A lone arginine supplies the positive charge at this site on large ribosomal subunit protein bL21, from Bacteria candidate phyla. Beside it lie a glutamine, mostly hydrophobic strand residues and short stretches of loop. The binder is an 80-residue minibinder that meets the site with two helices. All structures and binding effects described here come from computation, not experiment.

Target: MFAVVDMKGFQERVSEGQKIRIPRLKEETGAKVVFEQVLLLSKDSAVTVGTPTVAGASVEAKVLEHTRGDKIRVVKQRRRKRYRRVKGHRQEYTEIEIVKIAV

Starting binder: GELLKKLRKLKREFRAIQRAFRTIFRRIARRMREVEKAGGSKRAKERIRKQRRMHERVFAIVAEDDEEQIEEVEEALRHQ

Backbone model:
């Protein structure tokens, strides 16, 4: 069984027991988070597609850790031929474990 | 064996997903034609297009994953 979940604009396929990294959540390590924006649910080859979400479905996850990704290089390229203006910003992520896909 | 069983399961899942999305896309297309026939607003049409794009994104996510897994199992079978 798996689901496709919208987690605050981030969509991903998930299965129970899976660990995934998503954009930083505000919940603390060890907290439970419930995502109700289930876009698709597949169980035993029975597929339910949300319109836009699958009613009554939710995904429960546990926050494992908050991390920062590698720093985006700010290239001082003033002269450039161009570059996108990127300041030294590290992307923040949260690793979660999918505990349960509820229907 | 085990690989053949896994392959059959993956293909069945993929076909089920394709059928479900075909039904959804047909429904969306019908609704768009109905809105156009009724002289529907720009906002109403945009709402339907947005829904279609979300379903297209979801289909791409599951189809790419299933296709990748099927290829991996087929490759494994070729090396048995």
């Amino acid at each position: 069984m798996f689901a496709v979940v919208d987690m605050k604009g981030f969509q991903e396929r998930v299965s129970e027991g899976q660990k995934i990294r998503i954009p930083r959540l505000k919940e603390e390590t060890g907290a439970k988070v419930v995502f109700e924006q289930v876009l698709l649910l597949s169980k035993d080859s029975a597929v339910t597609v949300g319109t836009p979400t699958v009613a009554g479905a939710s995904v429960e996850a546990k926050v494992l850790e908050h991390t920062r990704g590698d720093k985006i290089r700010v290239v001082k390229q003033r002269r450039r031929k161009r570059y996108r203006r990127v300041k030294g910003h590290r992307q923040e992520y949260t690793e979660i474990e999918i505990v349960k896909i509820a229907v | 064996g085990e690989l053949l069983k896994k392959l059959r399961k993956l293909k069945r899942e993929f076909r089920a997903i394709q059928r479900a999305f075909r039904t959804i896309f047909r429904r969306i297309a019908r609704r768009m034609r109905e809105v156009e026939k009724a002289g529907g607003s720009k906002r109403a049409k945009e709402r339907i297009r947005k829904q279609r794009r979300m379903h297209e994104r979801v289909f791409a996510i599951v189809a790419e994953d299933d296709e990748e897994q099927i290829e991996e199992v087929e490759e494994a079978l070729r090396h048995q």

## Mutant 1

In helix 1, glutamate 13 goes to aspartate, isoleucine 17 to aspartate and phenylalanine 21 to tryptophan. The originals touch the target's Phe2 and Arg13, Val47, and Leu40 and Val49, respectively. The mutant is a far poorer predicted binder, with no reliable placement on the target. Charge and extra bulk on a hydrophobic face are plausible causes.

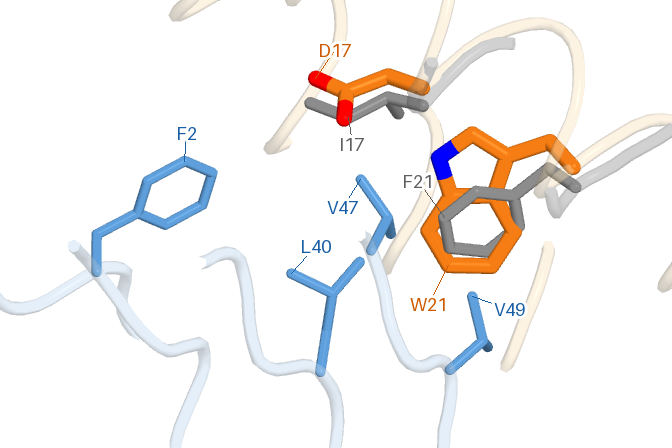
Trp21 and Asp17 are laid onto the earlier pose near the target's Phe2, Leu40, Val47 and Val49, with old side chains gray, new ones orange and target residues blue. The close-ups each come from a single predicted structure, whose polar contacts are dashed; the text goes by what most predictions agree on, which may be fewer bonds.

## Mutant 2

Helix 2 takes methionine 54 to leucine, histidine 55 to glutamine and aspartate 65 to glutamine. Met54 grazes the target's Gln11 and Leu39, His55 hydrogen-bonds to its Gly50 backbone, and Asp65 salt-bridges its Arg13. Predicted binding is essentially unchanged, so the starting design stays. Leu54 packs more closely, Gln55 keeps the backbone bond and Gln65 hydrogen-bonds to Arg13, perhaps an even trade.

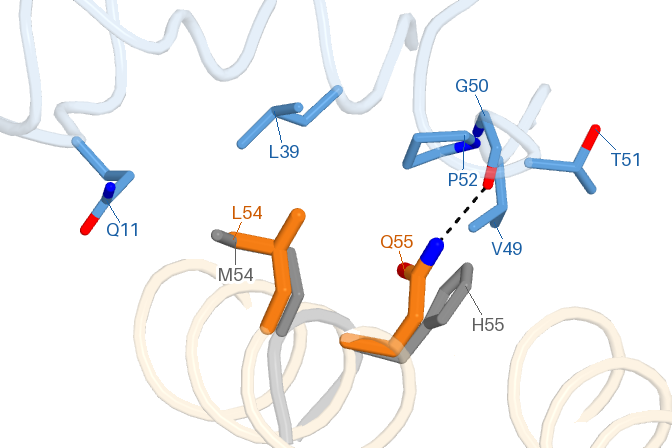
Gln55 and Leu54 are shown with the target's Gln11, Leu39 and Gly50.

## Mutant 3

Isoleucine 17 to phenylalanine replaces a contact with the target's Val47, and methionine 54 to isoleucine a light one with its Gln11 and Leu39. The calculation strongly disfavors the pair. Phe17 lies against the target's Leu40 instead, Ile54 only skims Leu39, and the binder's Glu13 loses its partners. The ring may be too large here.

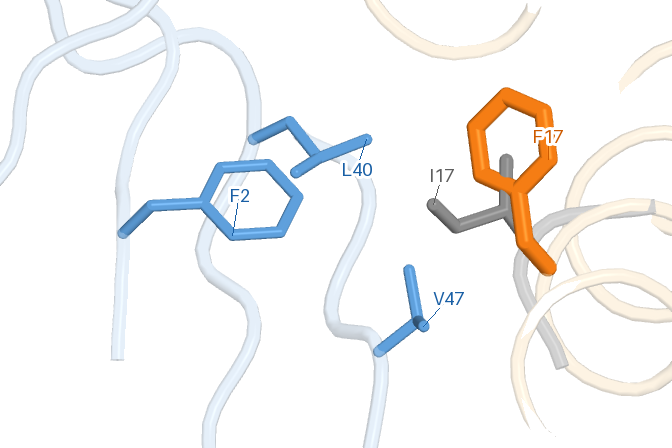
Phe17 appears beside the target's Phe2, Leu40 and Val47.

## Mutant 4

Histidine 55 to glutamate and arginine 57 to lysine alter hydrogen-bond partners of the target's Gly50 backbone and Gln11. This is a better predicted binder and becomes the best design so far. Glu55 merely brushes the target from Val49 to Pro52, while Lys57 both bonds to and packs against Gln11. That closer fit may outweigh the lost backbone bond.

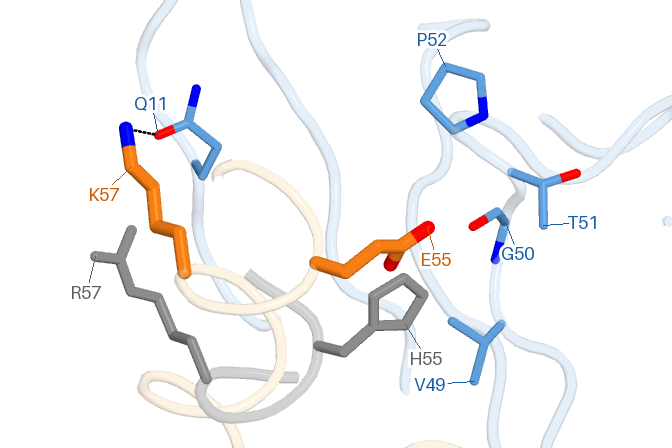
Glu55 and Lys57 are shown with the target's Gln11 and Val49 to Pro52.

## Mutant 5

The changes are glutamine 51 to leucine, methionine 54 to glutamine and glutamate 71 to glycine. Gln51 grazes the target's Thr51, Met54 its Gln11 and Leu39, and Glu71 has no stable contact. Together they are predicted to strengthen binding, and all are kept. Leu51 covers the target's Thr51 and Pro52, while Gln54 packs on Leu39 and Pro52 and hydrogen-bonds to the proline's backbone. Gly71 makes no contact, so the grip on this loop probably explains the gain.

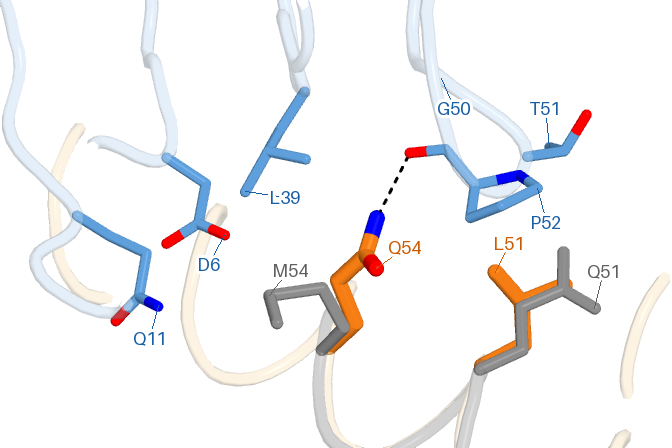
Gln54 and Leu51 face the target's Leu39, Thr51 and Pro52.

## Mutant 6

Isoleucine 17 goes to valine, aspartate 66 to serine and glutamine 69 to aspartate. Ile17 now rests on the target's Phe2 and Val47, Asp66 salt-bridges its Arg13, and Gln69 is just within reach of that arginine. The calculation favors this mutant, making it the best design so far. Val17 and Ser66 touch only lightly, and Asp69 takes over the salt bridge, possibly from a better angle.

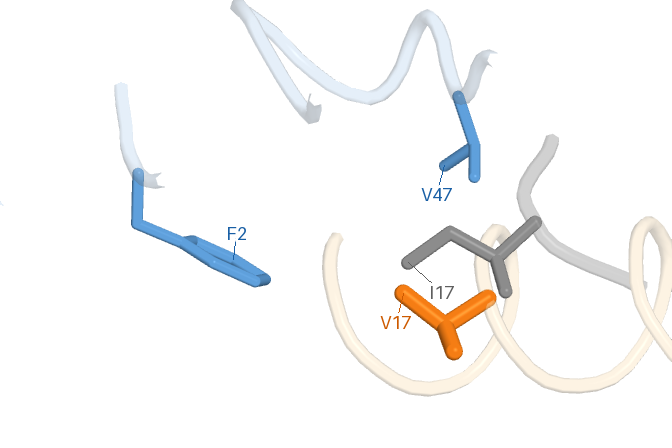
Val17 is shown with the target's Phe2 and Val47.

## Mutant 7

Alanine 16 to valine and glutamate 55 to aspartate affect residues lying against the target's Ser45 and near its Val49 to Thr51, respectively. Predicted binding weakens sharply. Val16 still meets Ser45, Asp55 stays marginal, and the binder's Leu51 leaves the target's Pro52. These small differences do not explain so large a drop.

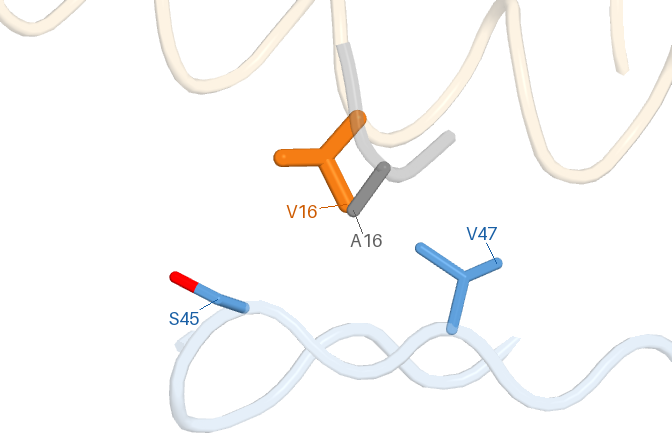
Val16 sits near the target's Ser45 and Val47.

## Mutant 8

This mutant has alanine 16 to lysine, glutamine 54 to leucine and aspartate 65 to glutamate, at contacts with the target's Ser45, Pro52 and Arg13, in that order. It is a poorer predicted binder. Lys16 adds a hydrogen bond to Ser45, but Leu54 cannot bond to the Pro52 backbone. Glu65 keeps the salt bridge while approaching the target's Glu12, so repulsion may also contribute.

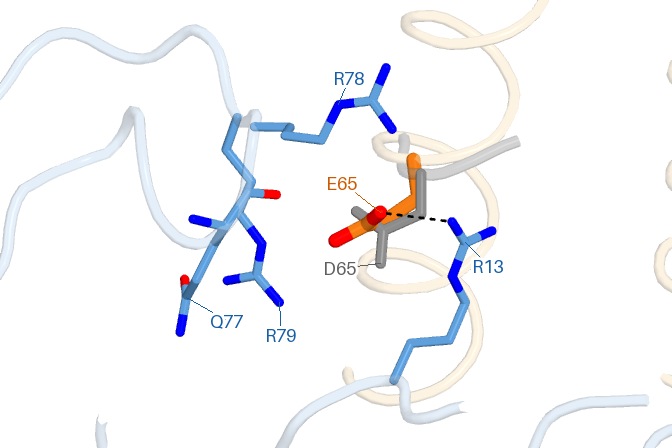
Glu65 is drawn with the target's Arg13 and Gln77 to Arg79.

## Mutant 9

Alanine 20, which lies on the target's Val47, goes to valine, and glutamate 68, which has no lasting contact, to tyrosine. The pair is heavily disfavored by the calculation. Tyr68 finds no partner, while Val20 reaches the target's Phe2, Leu40 and Val47. The pose shifts, and although other helix 1 contacts form, the binder's Ala16 and Phe21 lose theirs. Valine probably overfills a tight spot.

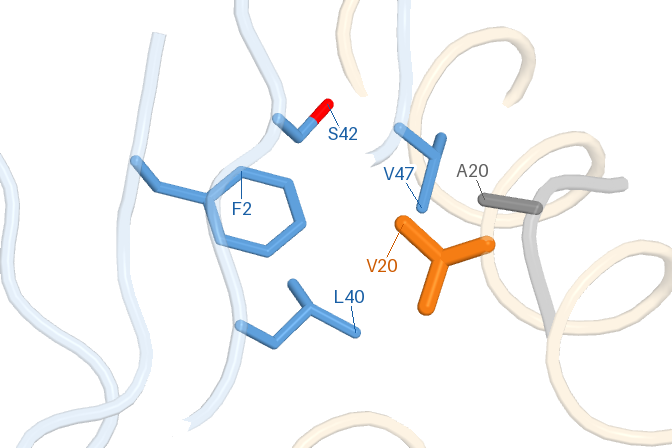
Val20 is shown by the target's Phe2, Leu40 and Val47, with the old binder laid onto the new pose.

## Mutant 10

Valine 17 to tyrosine comes with lysine 57 to asparagine and glutamate 64 to aspartate. Val17 skims the target's Phe2 and Val47, Lys57 bonds to its Gln11, and Glu64 has no steady partner. The result is a much poorer predicted binder. Tyr17 packs on Phe2 and Val47, but Asn57 loses Gln11 and the binder's Asp69 loses its salt bridge. Crowding at 17 and shorter reach at 57 are both candidates.

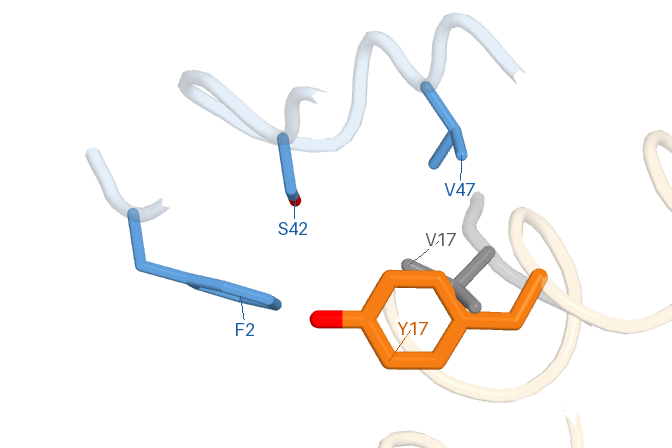
Tyr17 appears with the target's Phe2, Ser42 and Val47.

## Mutant 11

Leucine 51 goes to lysine, isoleucine 61 to tyrosine and valine 62 to tryptophan. The originals pack on the target's Thr51 and Pro52, Gln11, and Phe2, respectively. The changes are predicted to weaken binding greatly, and no dependable pose emerges. Adjacent large rings may keep helix 2 from seating, and lysine is a poor hydrophobic substitute.

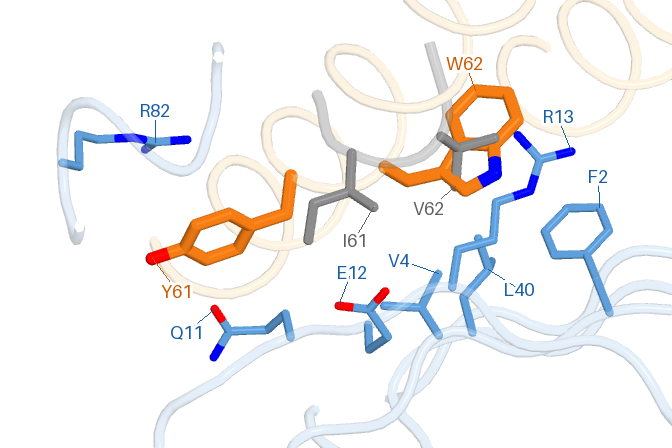
Trp62 and Tyr61 are shown with the target's Phe2, Val4, Gln11 and Arg13.

## Mutant 12

Phenylalanine 21 to methionine and lysine 57 to arginine replace partners of the target's Leu40 and Val49, and of its Gln11. The calculation is indifferent, and the best design so far stands. Met21 holds only Val49 and Arg57 grazes Gln11, but the binder's Val17 settles onto the target's Val47, which may compensate.

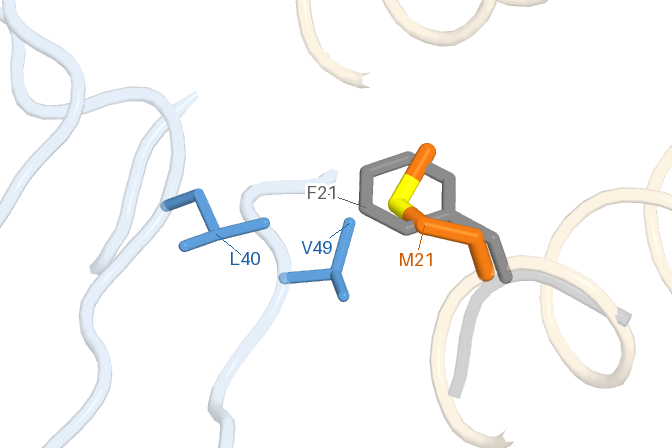
Met21 lies near the target's Leu40 and Val49.

## Mutant 13

Leucine 51 to methionine and glutamine 54 to methionine alter the pair holding the target's Thr51 and Pro52, while glutamate 68 to serine lies off the interface. Predicted binding weakens. None of the new residues makes a steady contact, so releasing the loop is the likely cost.

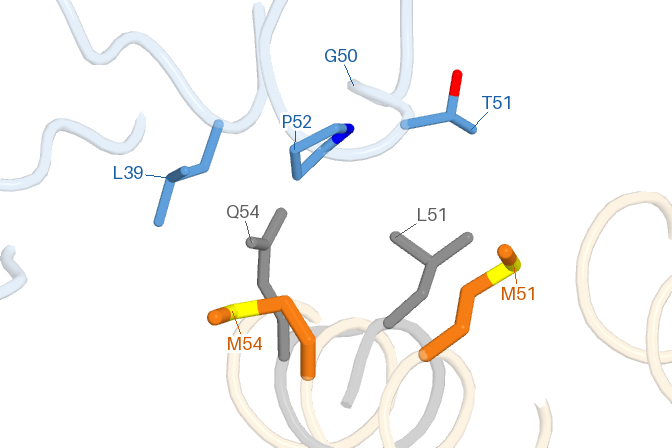
Met54 and Met51 are drawn with the target's Leu39, Thr51 and Pro52.

## Mutant 14

Leucine 51 to methionine joins glutamate 55 to tryptophan and glutamate 64 to methionine. Leu51 covers the target's Thr51 and Pro52, Glu55 brushes its Val49 to Thr51, and Glu64 is unpartnered. The calculation disfavors this set by a wide margin. Trp55 packs on the target's Val49 and Gly50, and Met64 grazes its Gln77, but the binder's Met51 and Gln54 come off the loop and Phe21 loses Val49. The tryptophan may displace its neighbors.

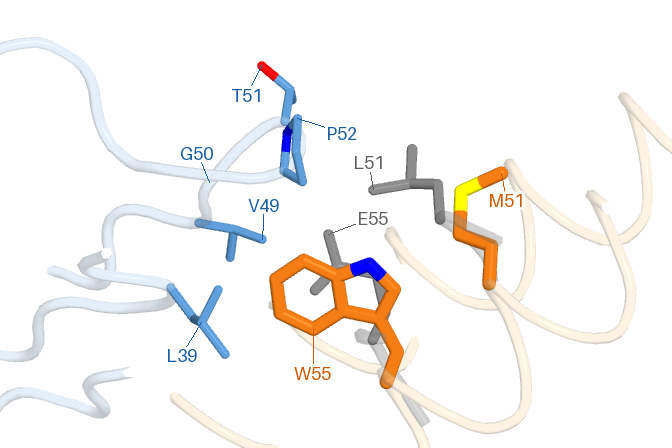
Trp55 and Met51 are shown with the target's Val49 to Pro52.

## Mutant 15

The changes are isoleucine 24 to alanine, valine 58 to serine and glutamate 72 to serine. Ile24 rests on the target's Val49, Val58 nests among its Val4, Leu39 and Leu40, and Glu72 has no regular contact. This mutant is a poorer predicted binder. Ala24 still reaches Val49, but Ser58 only skims Val4 and Leu39, probably leaving that hydrophobic patch underfilled.

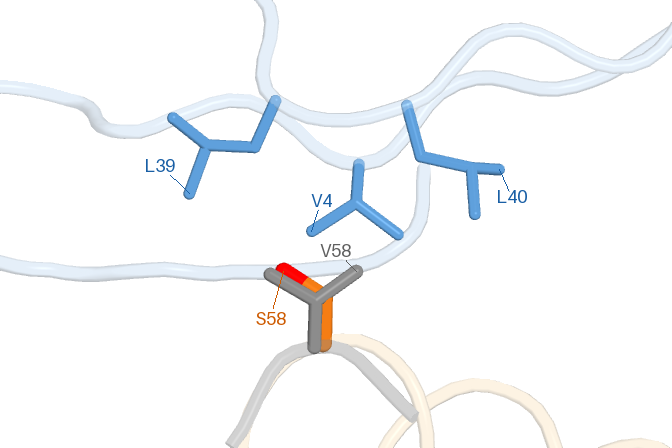
Ser58 faces the target's Val4, Leu39 and Leu40.

## Mutant 16

Alanine 60 goes to tyrosine, isoleucine 61 to glutamate and serine 66 to aspartate. Ala60 makes no steady contact, Ile61 packs on the target's Gln11, and Ser66 grazes its Arg13. The combination is predicted to weaken binding severely. Tyr60 stays clear, Glu61 and Asp66 make only glancing contact, and the binder's Asp69 loses its salt bridge. Lost packing and crowded negative charges may both matter.

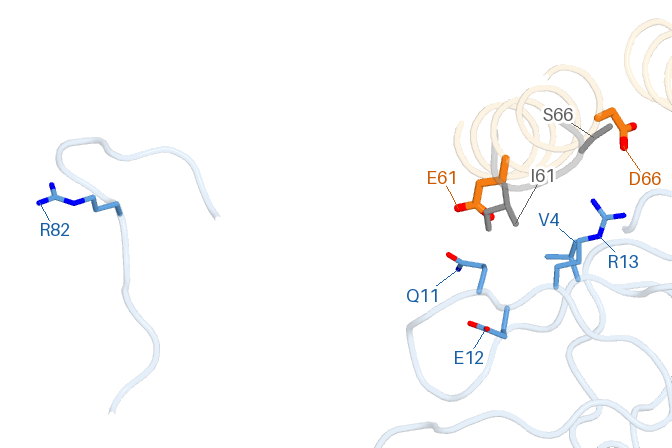
Glu61 and Asp66 appear with the target's Gln11, Glu12 and Arg13.

## The final design

Mutant 6, which includes the changes from mutants 4 and 5, is the best overall. It is a far better predicted binder than the start, with a confidently modelled interface.

Final binder: GELLKKLRKLKREFRAVQRAFRTIFRRIARRMREVEKAGGSKRAKERIRKLRRQEEKVFAIVAEDSEEDIGEVEEALRHQ

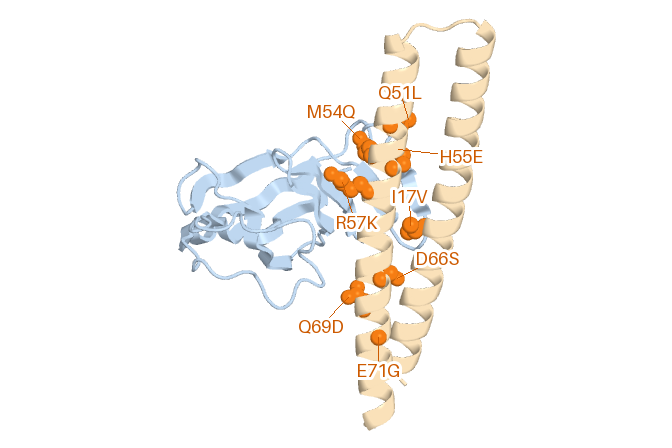
The final complex shows the target in pale blue and the binder in pale orange, with changed side chains as orange spheres.

## What the target wants

Every mutant combines changes, so preferences at single positions are inferred. On helix 1, the predictions favor small residues at 16, 17 and 20, against the target's Ser45, Phe2 and Val47. Larger hydrophobic residues at 21 and 24 cover its Val49, with Phe21 also reaching Leu40 and methionine apparently tolerated.

On helix 2, they favor Leu51 and a hydrogen-bonding Gln54 at the target's Pro52 loop, and Lys57 at its Gln11. Compact hydrophobic residues at 58, 61 and 62 lie on the strands, while Asp65 and Asp69 pair with the target's Arg13.

The calculations argue against rings at 17, 55, 61 or 62, valine at 16 or 20, polar replacements at 17, 58 or 61, and giving up the grip on the Pro52 loop.